# A minibinder for the groove of a fimbrial adhesion domain

The binder covers a long groove between two β-strands of a fimbrial-type adhesion domain-containing protein from Enterobacteriaceae. Hydrophobic side chains line the floor, while the rims are largely polar.

Target sequence: MKNKLITTLCYGIFAAAFTHSALAATDISANLHISGSVTDSQNEGCHVDFGDVTSVTLDGRTDKLVPEDVYNSAQAHPVLIHVQGDSTTGECAKRIQESKIALKFTGMPDSGNGQTLGNTLTDDDAARGIGVELFHNNKVVPVNSQLPLSSTGSTGNMEIDLQLVKLDGQTTAGGKIQNSLTLEVAQL

Starting minibinder, 66 residues: PPYPPITTIDPNGNEIKTFEVFAKVLNDGDGGEDDEEKRERMKRELAELAARVLPEAYLRQLAQQQ

Predicted structure:
């Protein structure tokens, strides 16, 4: 008669059991937050290296200084920067390959147009009307601005040149300069 | 200075590095041998300042990284 169709009973049990277990398994698939562990890989950041440099010292003379925005390779001090992730296949490397990384150089700006590093020293021996300007590929890099990292590979290399300059519209006086320069990785 | 660069980590896991920029600039007319002595004195004074500042900054950064 219908006892074989009351195998529907087995079907009902099957459905009820599968509803519970299958929904739990489906919730385990919704635990693709484990794939959301991808979020943890999104926290893989870039390493930045300038060869263990803790300071840079520049020398100059007031009669040899160039104006702001004038690159002079003979006076510029190069800083070589290397950017890489933990691996050539991680999130940092991917962002480098996709040109989604910029570098930001922050420090105390000059009192003029603010594009040049100013002088944190204020004593009688402090230089006045003189700053340290950043250049990349012979072009000005304004302090506190972003500079895109160009690379064709899984790592990035960049040269920044530091140069003493006369600040526009200010009286020039020799002396000492101190500032701090902070390098940050920014995402584009 | 014998201390490594100060390094911290931003919220995205990227390294942040800071270094000090020092300069000495001689005035016009300071181009003789006495100017070399002034240049060396200013260089020494900046190095002494850096030698005082950098260790304290390094130790402070280490303590903050805990």
């Amino acid at each position: 008669m219908k006892n074989k169709l009351i195998t529907t009973l087995c079907y009902g049990i099957f459905a009820a059991a599968f509803t519970h277990s299958a929904l739990a398994a489906t919730d385990i698939s919704a635990n693709l937050h484990i794939s959301g562990s991808v979020t943890d890989s999104q926290n893989e950041g870039c390493h930045v290296d300038f060869g263990d440099v803790t300071s840079v010292t520049l020398d100059g003379r007031t009669d040899k200084l160039v104006p702001e925005d004038v690159y002079n390779s003979a006076q510029a001090h190069p800083v070589l920067i290397h950017v890489q992730g933990d691996s050539t296949t991680g999130e940092c490397a991917k962002r480098i390959q996709e040109s989604k990384i910029a570098l930001k150089f922050t420090g105390m700006p000059d009192s003029g147009n603010g594009q040049t590093l100013g002088n944190t020293l204020t004593d009688d021996d402090a230089a006045r009307g003189i700053g340290v300007e950043l250049f990349h590929n012979n072009k000005v890099v304004p302090v506190n601005s972003q500079l895109p990292l160009s690379s064709t590979g899984s790592t990035g290399n960049m040269e920044i040149d530091l140069q003493l300059v006369k600040l526009d519209g200010q009286t020039t006086a020799g002396g000492k300069i101190q500032n701090s320069l902070t390098l940050e990785v920014a995402q584009l | 200075p014998p201390y490594p660069p100060i390094t911290t980590i931003d919220p995205n896991g990227n390294e942040i590095k800071t270094f000090e920029v020092f300069a000495k600039v001689l005035n016009d007319g300071d181009g003789g041998e006495d100017d070399e002595e002034k240049r060396e004195r200013m260089k020494r004074e900046l190095a002494e300042l850096a030698a005082r500042v950098l260790p304290e900054a390094y130790l402070r950064q280490l303590a903050q990284q805990q």

Binder residues 14–26 lie in the groove as a strand, pairing with target backbone along C46–T62 on one side and G175–L183 on the other. All structures and binding effects here are computed, so they are plausible estimates rather than measurements. Each candidate is compared with the template, the best design so far, and mutations always refer to the binder.

## The strand and its exit loop

Candidate 1 combines I6V, at a loop position with no steady target contact, and V25I, where valine sits among target G60, R61, T62, I130, L164 and G174. The pair is predicted to improve binding and becomes the template. I25 keeps those contacts and also reaches target I177, while V6 makes no lasting contact. The extra carbon at position 25 probably fills the pocket more completely.

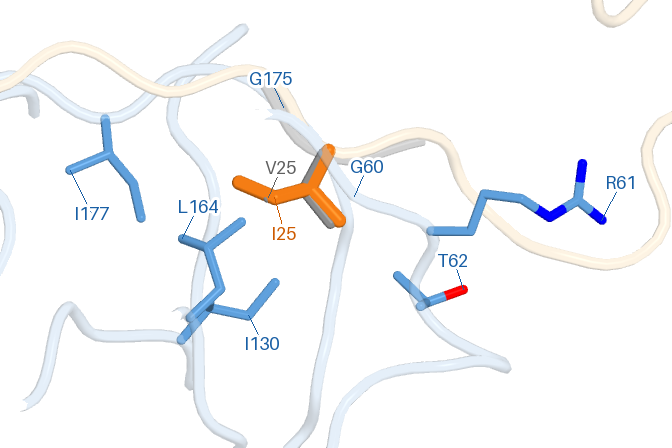
V25I among target I130, L164 and I177, with the old side chain gray, the new one orange and target residues blue. These views use one predicted model apiece and draw its polar contacts as dashes; a bond that most other predictions lack is treated as absent in the text.

Candidate 2 carries L26Y and N27H. Binder L26 pairs with the backbone of target G60 and T62, and N27 hydrogen-bonds to the backbone of target G174. Predicted affinity is essentially unchanged, so the template stays. Those bonds survive, and H27 rests against target A173 and G174, while binder D28 loses contact with target D63. Reliance on backbone bonding may explain the tolerance.

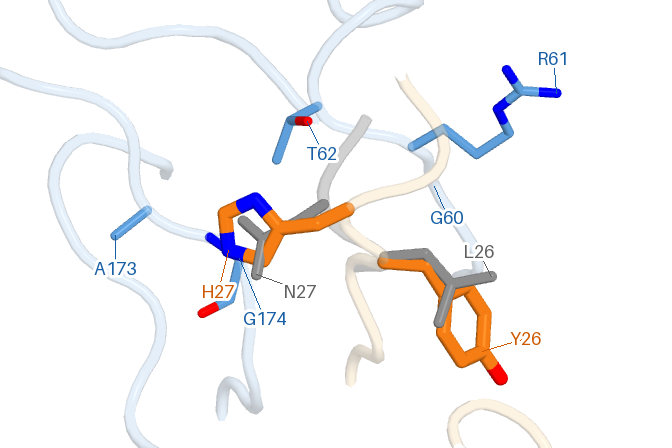
L26Y and N27H beside target G60, T62, A173 and G174.

Candidate 3 makes the single mutation V21Q. The valine touches target V132 on the groove floor and pairs with target N179. Predicted affinity falls sharply. The variant cannot be placed reliably, so its contacts are unknown, but burying a polar amide among hydrophobic residues is probably costly.

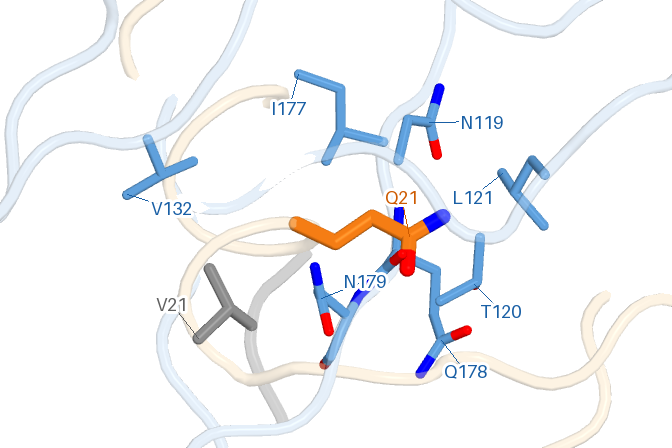
V21Q, overlaid on the template's pose, near target L121, V132 and N179.

## The strand entrance and the flanking helix

Candidate 4 pairs P5L with E15T. Binder P5 lies against target D52 and T54, while E15 pairs with target C46 and hydrogen-bonds to H47 and the V48 backbone. The result is a poorer predicted binder. L5 keeps the proline's contacts, and T15 retains the pairing but loses the hydrogen bonds to H47 and V48. Threonine may be too short to make them, although P5L could also contribute.

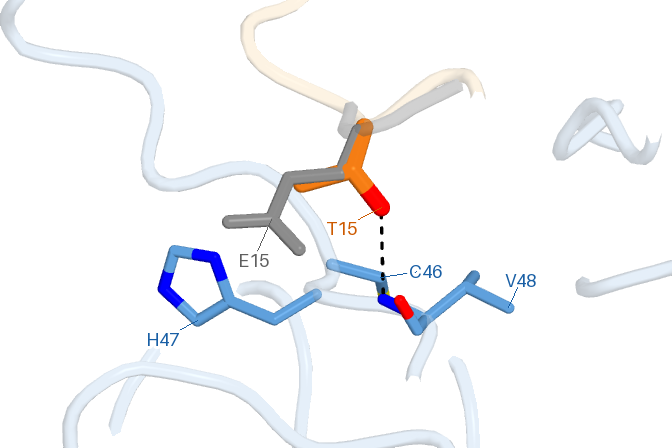
E15T beside target C46, H47 and V48, with the old binder overlaid on the new pose.

Candidate 5 introduces D35E in the binder's helix, where aspartate has no stable target partner. Predicted affinity rises, and the mutation is carried forward. E35 forms a salt bridge with target R61, probably because an extra methylene brings its carboxylate within reach. Elsewhere, binder F19 gains contact with target V79, and binder K38 comes near the like-charged R61.

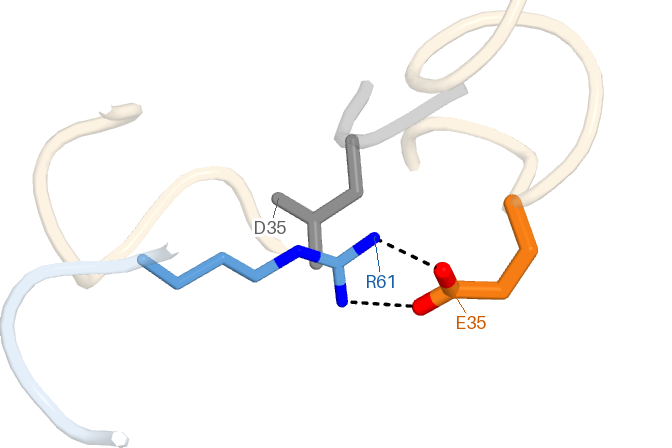
D35E and target R61, with the old binder overlaid on the new pose.

Candidate 6 contains I16K and F19L. Binder I16 rests on target E184, and F19 nestles among target F50, T54, V56, V79 and L181. This candidate is expected to be a weaker binder. K16 still touches E184, while L19 gains target V53 and S55 but no longer packs against L181. Leucine may fill the floor less well than an aromatic ring, though neither mutation is tested alone. A new salt bridge between binder K24 and target D59 does not make up the difference.

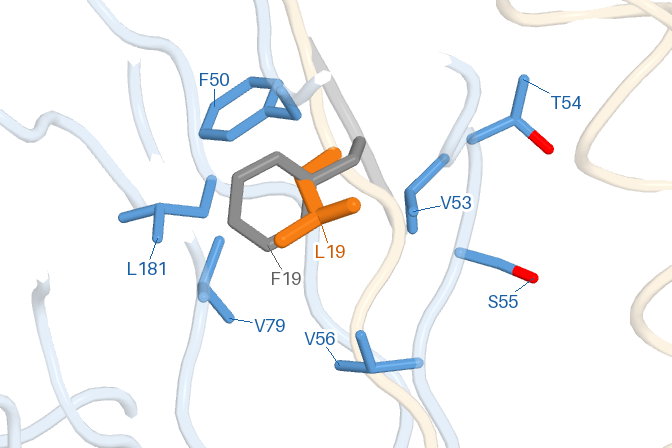
F19L among target F50, V53, V56, V79 and L181.

Candidate 7 joins E15H to E45Y. Binder E15 bonds to target C46, H47 and V48, and E45, on the helix, leans against target K176. Together the mutations are predicted to impair binding greatly. Like threonine, H15 still touches H47 but loses the hydrogen bonds to it and V48. Y45 has no steady contact, and the bonds from binder K17 to target V48 and binder E20 to target S180 also disappear. Losses at several sites probably add up.

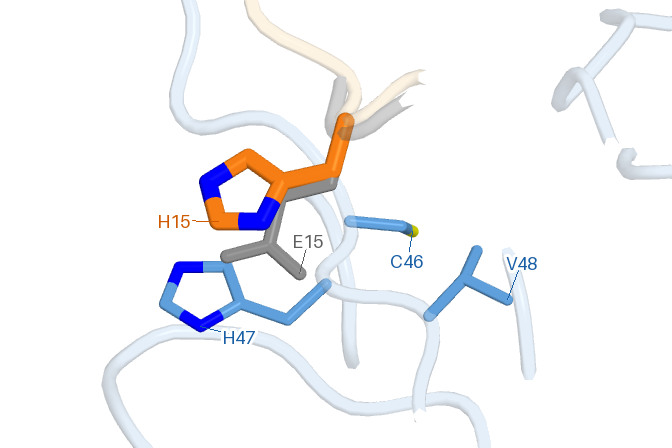
E15H next to target C46, H47 and V48.

## The loop between strand and helix

Candidate 8 makes G29D and D34S, at loop positions that do not consistently touch the target. It is a better predicted binder and becomes the template. Neither new residue settles against the target, although binder L26 now touches target R61 and binder K17 stops packing against target V48. The contacts do not explain the gain; a change in the loop's preferred shape is one possibility.

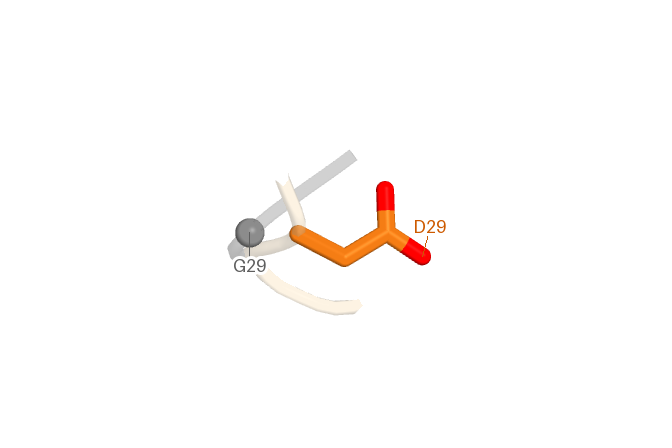
G29D, with no target residue close enough to be drawn.

## The middle of the groove

Candidate 9 combines F19G and E20S. Binder F19 sits against target F50, T54, V56 and L181, while E20 hydrogen-bonds to target Q178 and S180 on the rim. Predicted affinity drops steeply. Backbone pairing persists and S20 touches target S55, but the ring's packing and the rim hydrogen bonds are gone. Pairing alone appears insufficient, and glycine may also loosen the strand.

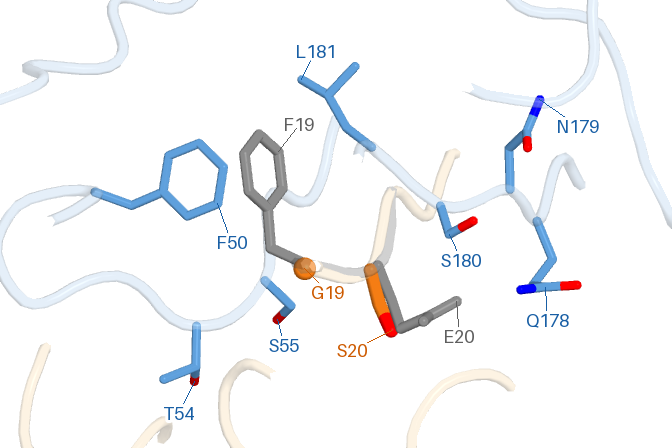
F19G and E20S with target F50, S55, Q178, S180 and L181.

Candidate 10 carries A23Y, replacing a methyl group that faces target L58, L164 and I177. It is expected to be a much weaker binder. No dependable bound structure emerges. Tyrosine is probably too bulky to fit here while the strand remains paired.

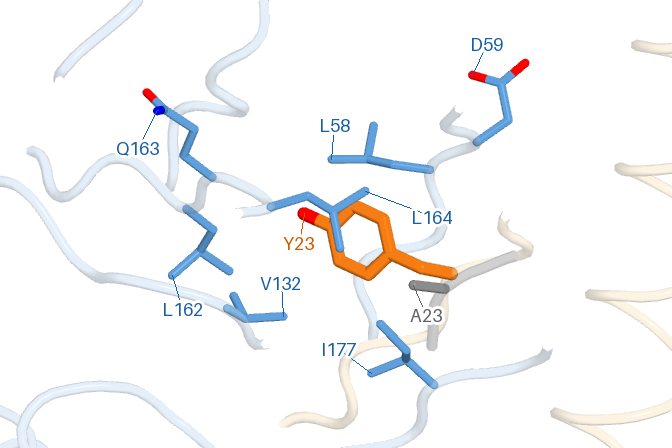
A23Y, overlaid on the template's pose, near target L58, L164 and I177.

## The rims and the end pocket

Candidate 11 has E20G and E35L. Binder E20 bonds to target Q178 and S180, and E35 forms the salt bridge with target R61. This is a far poorer predicted binder. All of those interactions vanish, as does position 20's backbone bond to target T54. Removing polar anchors at separate sites probably accounts for the decline, but their shares cannot be separated.

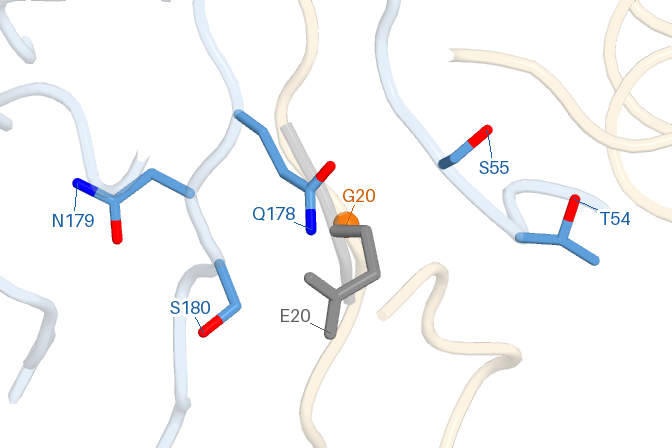
E20G near target T54, S55, Q178 and S180.

Candidate 12 applies V6I and I25V, restoring the starting residues. Binder V6 has no persistent contact, and I25 occupies the pocket containing target I130, L164 and I177. Predicted affinity falls. V25 loses I177, while I6 finds no steady partner. This mirrors candidate 1 and again suggests pocket filling, although the two positions only ever change together.

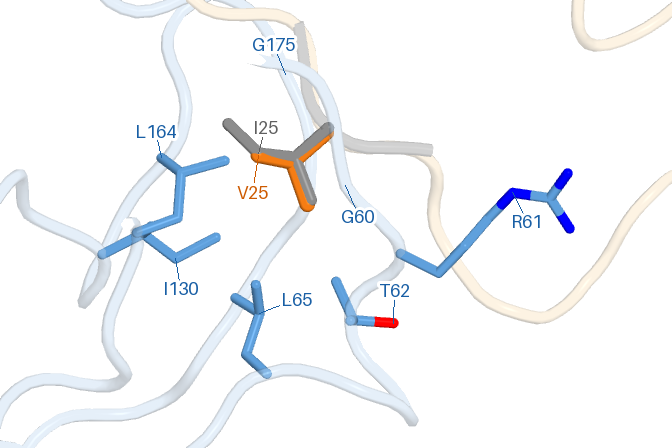
I25V among target G60, R61, T62, I130 and L164.

Candidate 13 brings together P5A and F22L. Binder P5 touches target D52 and T54, and F22 lies across target S55, T57 and Q178. Predicted binding stays about level, and the template is retained. A5 only grazes T54, while L22 keeps its backbone pairing and its contacts with T57 and Q178. Binder L54 now meets target S55, and binder R52 forms a salt bridge with target D123, which may offset the lost packing.

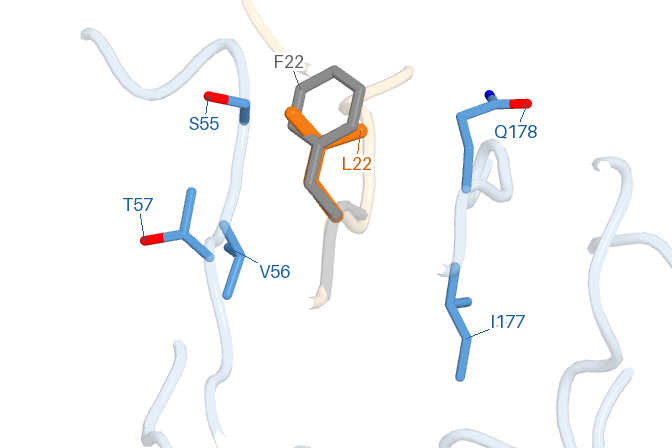
F22L beside target S55, T57 and Q178.

Candidate 14 couples L26T with D28R. Binder L26 rests against target R61, and D28 bonds through its backbone to target T62 while lying near the like-charged D63. The pair is predicted to impair binding. R28 gains a salt bridge with D63 but lacks the T62 bond and approaches the positive R61, which loses both its packing with position 26 and its bridge to binder E35. Matching one target charge seems to come at the expense of its neighbor.

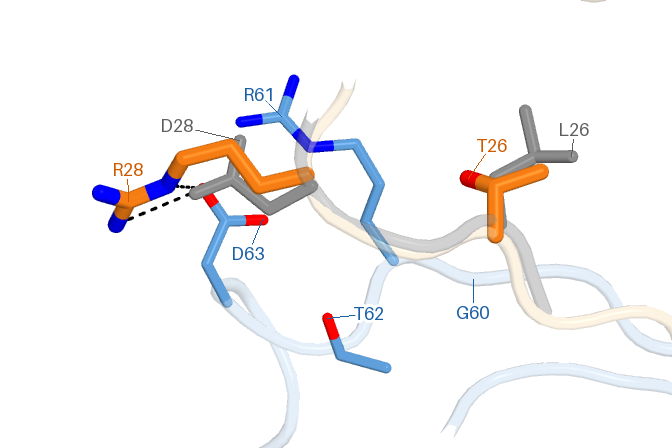
L26T and D28R with target G60, R61, T62 and D63.

Candidate 15 tests E20L alone, replacing the glutamate that bonds to target Q178 and S180 and pairs with target T54 and V56. Predicted affinity falls a long way. L20 keeps only the V56 backbone bond, and binder F19 also loses contact with T54. Serine, glycine and leucine all lack the rim hydrogen bonds, suggesting that this position needs both reach and polarity.

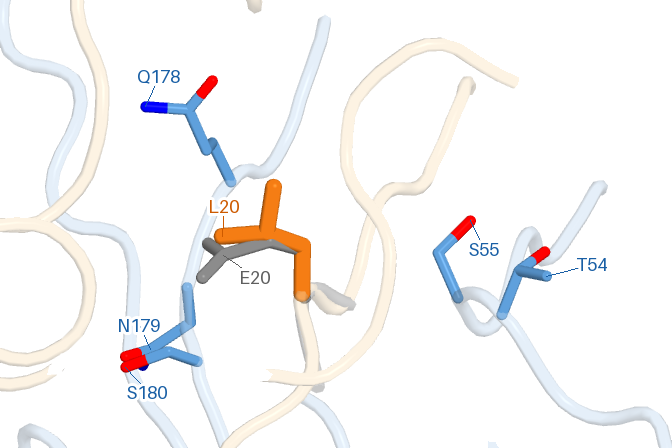
E20L near target T54, S55, Q178 and S180.

## The interface as a whole

The best design is candidate 8, which carries I6V, V25I, G29D, D34S and D35E. It is a far better predicted binder than the start, and its interface is modelled with confidence.

Final sequence: PPYPPVTTIDPNGNEIKTFEVFAKILNDDDGGESEEEKRERMKRELAELAARVLPEAYLRQLAQQQ

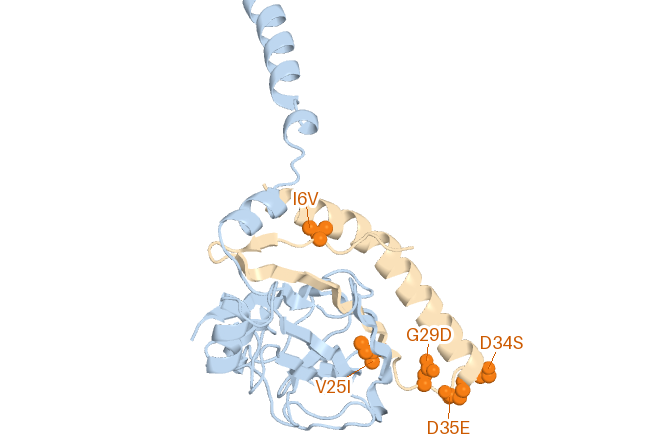
The final complex, with the target pale blue, the binder pale orange and side chains that differ from the start as orange spheres.

The predictions favor a binder strand paired along both edges of the groove, with inward-facing hydrophobic side chains sized to their pockets: probably an aromatic ring at 19, valine at 21, a small residue at 23 and isoleucine at 25. Along the rims they favor glutamate at 20 for target Q178 and S180, at 35 for target R61, and probably at 15 for target H47 and V48.

Binder positions 5, 22, 26 and 27 appear to accept some substitutions. The predictions argue against a polar side chain at 21, bulk at 23, glycine in the middle of the strand, replacing the rim glutamates, and possibly adding positive charge beside target R61.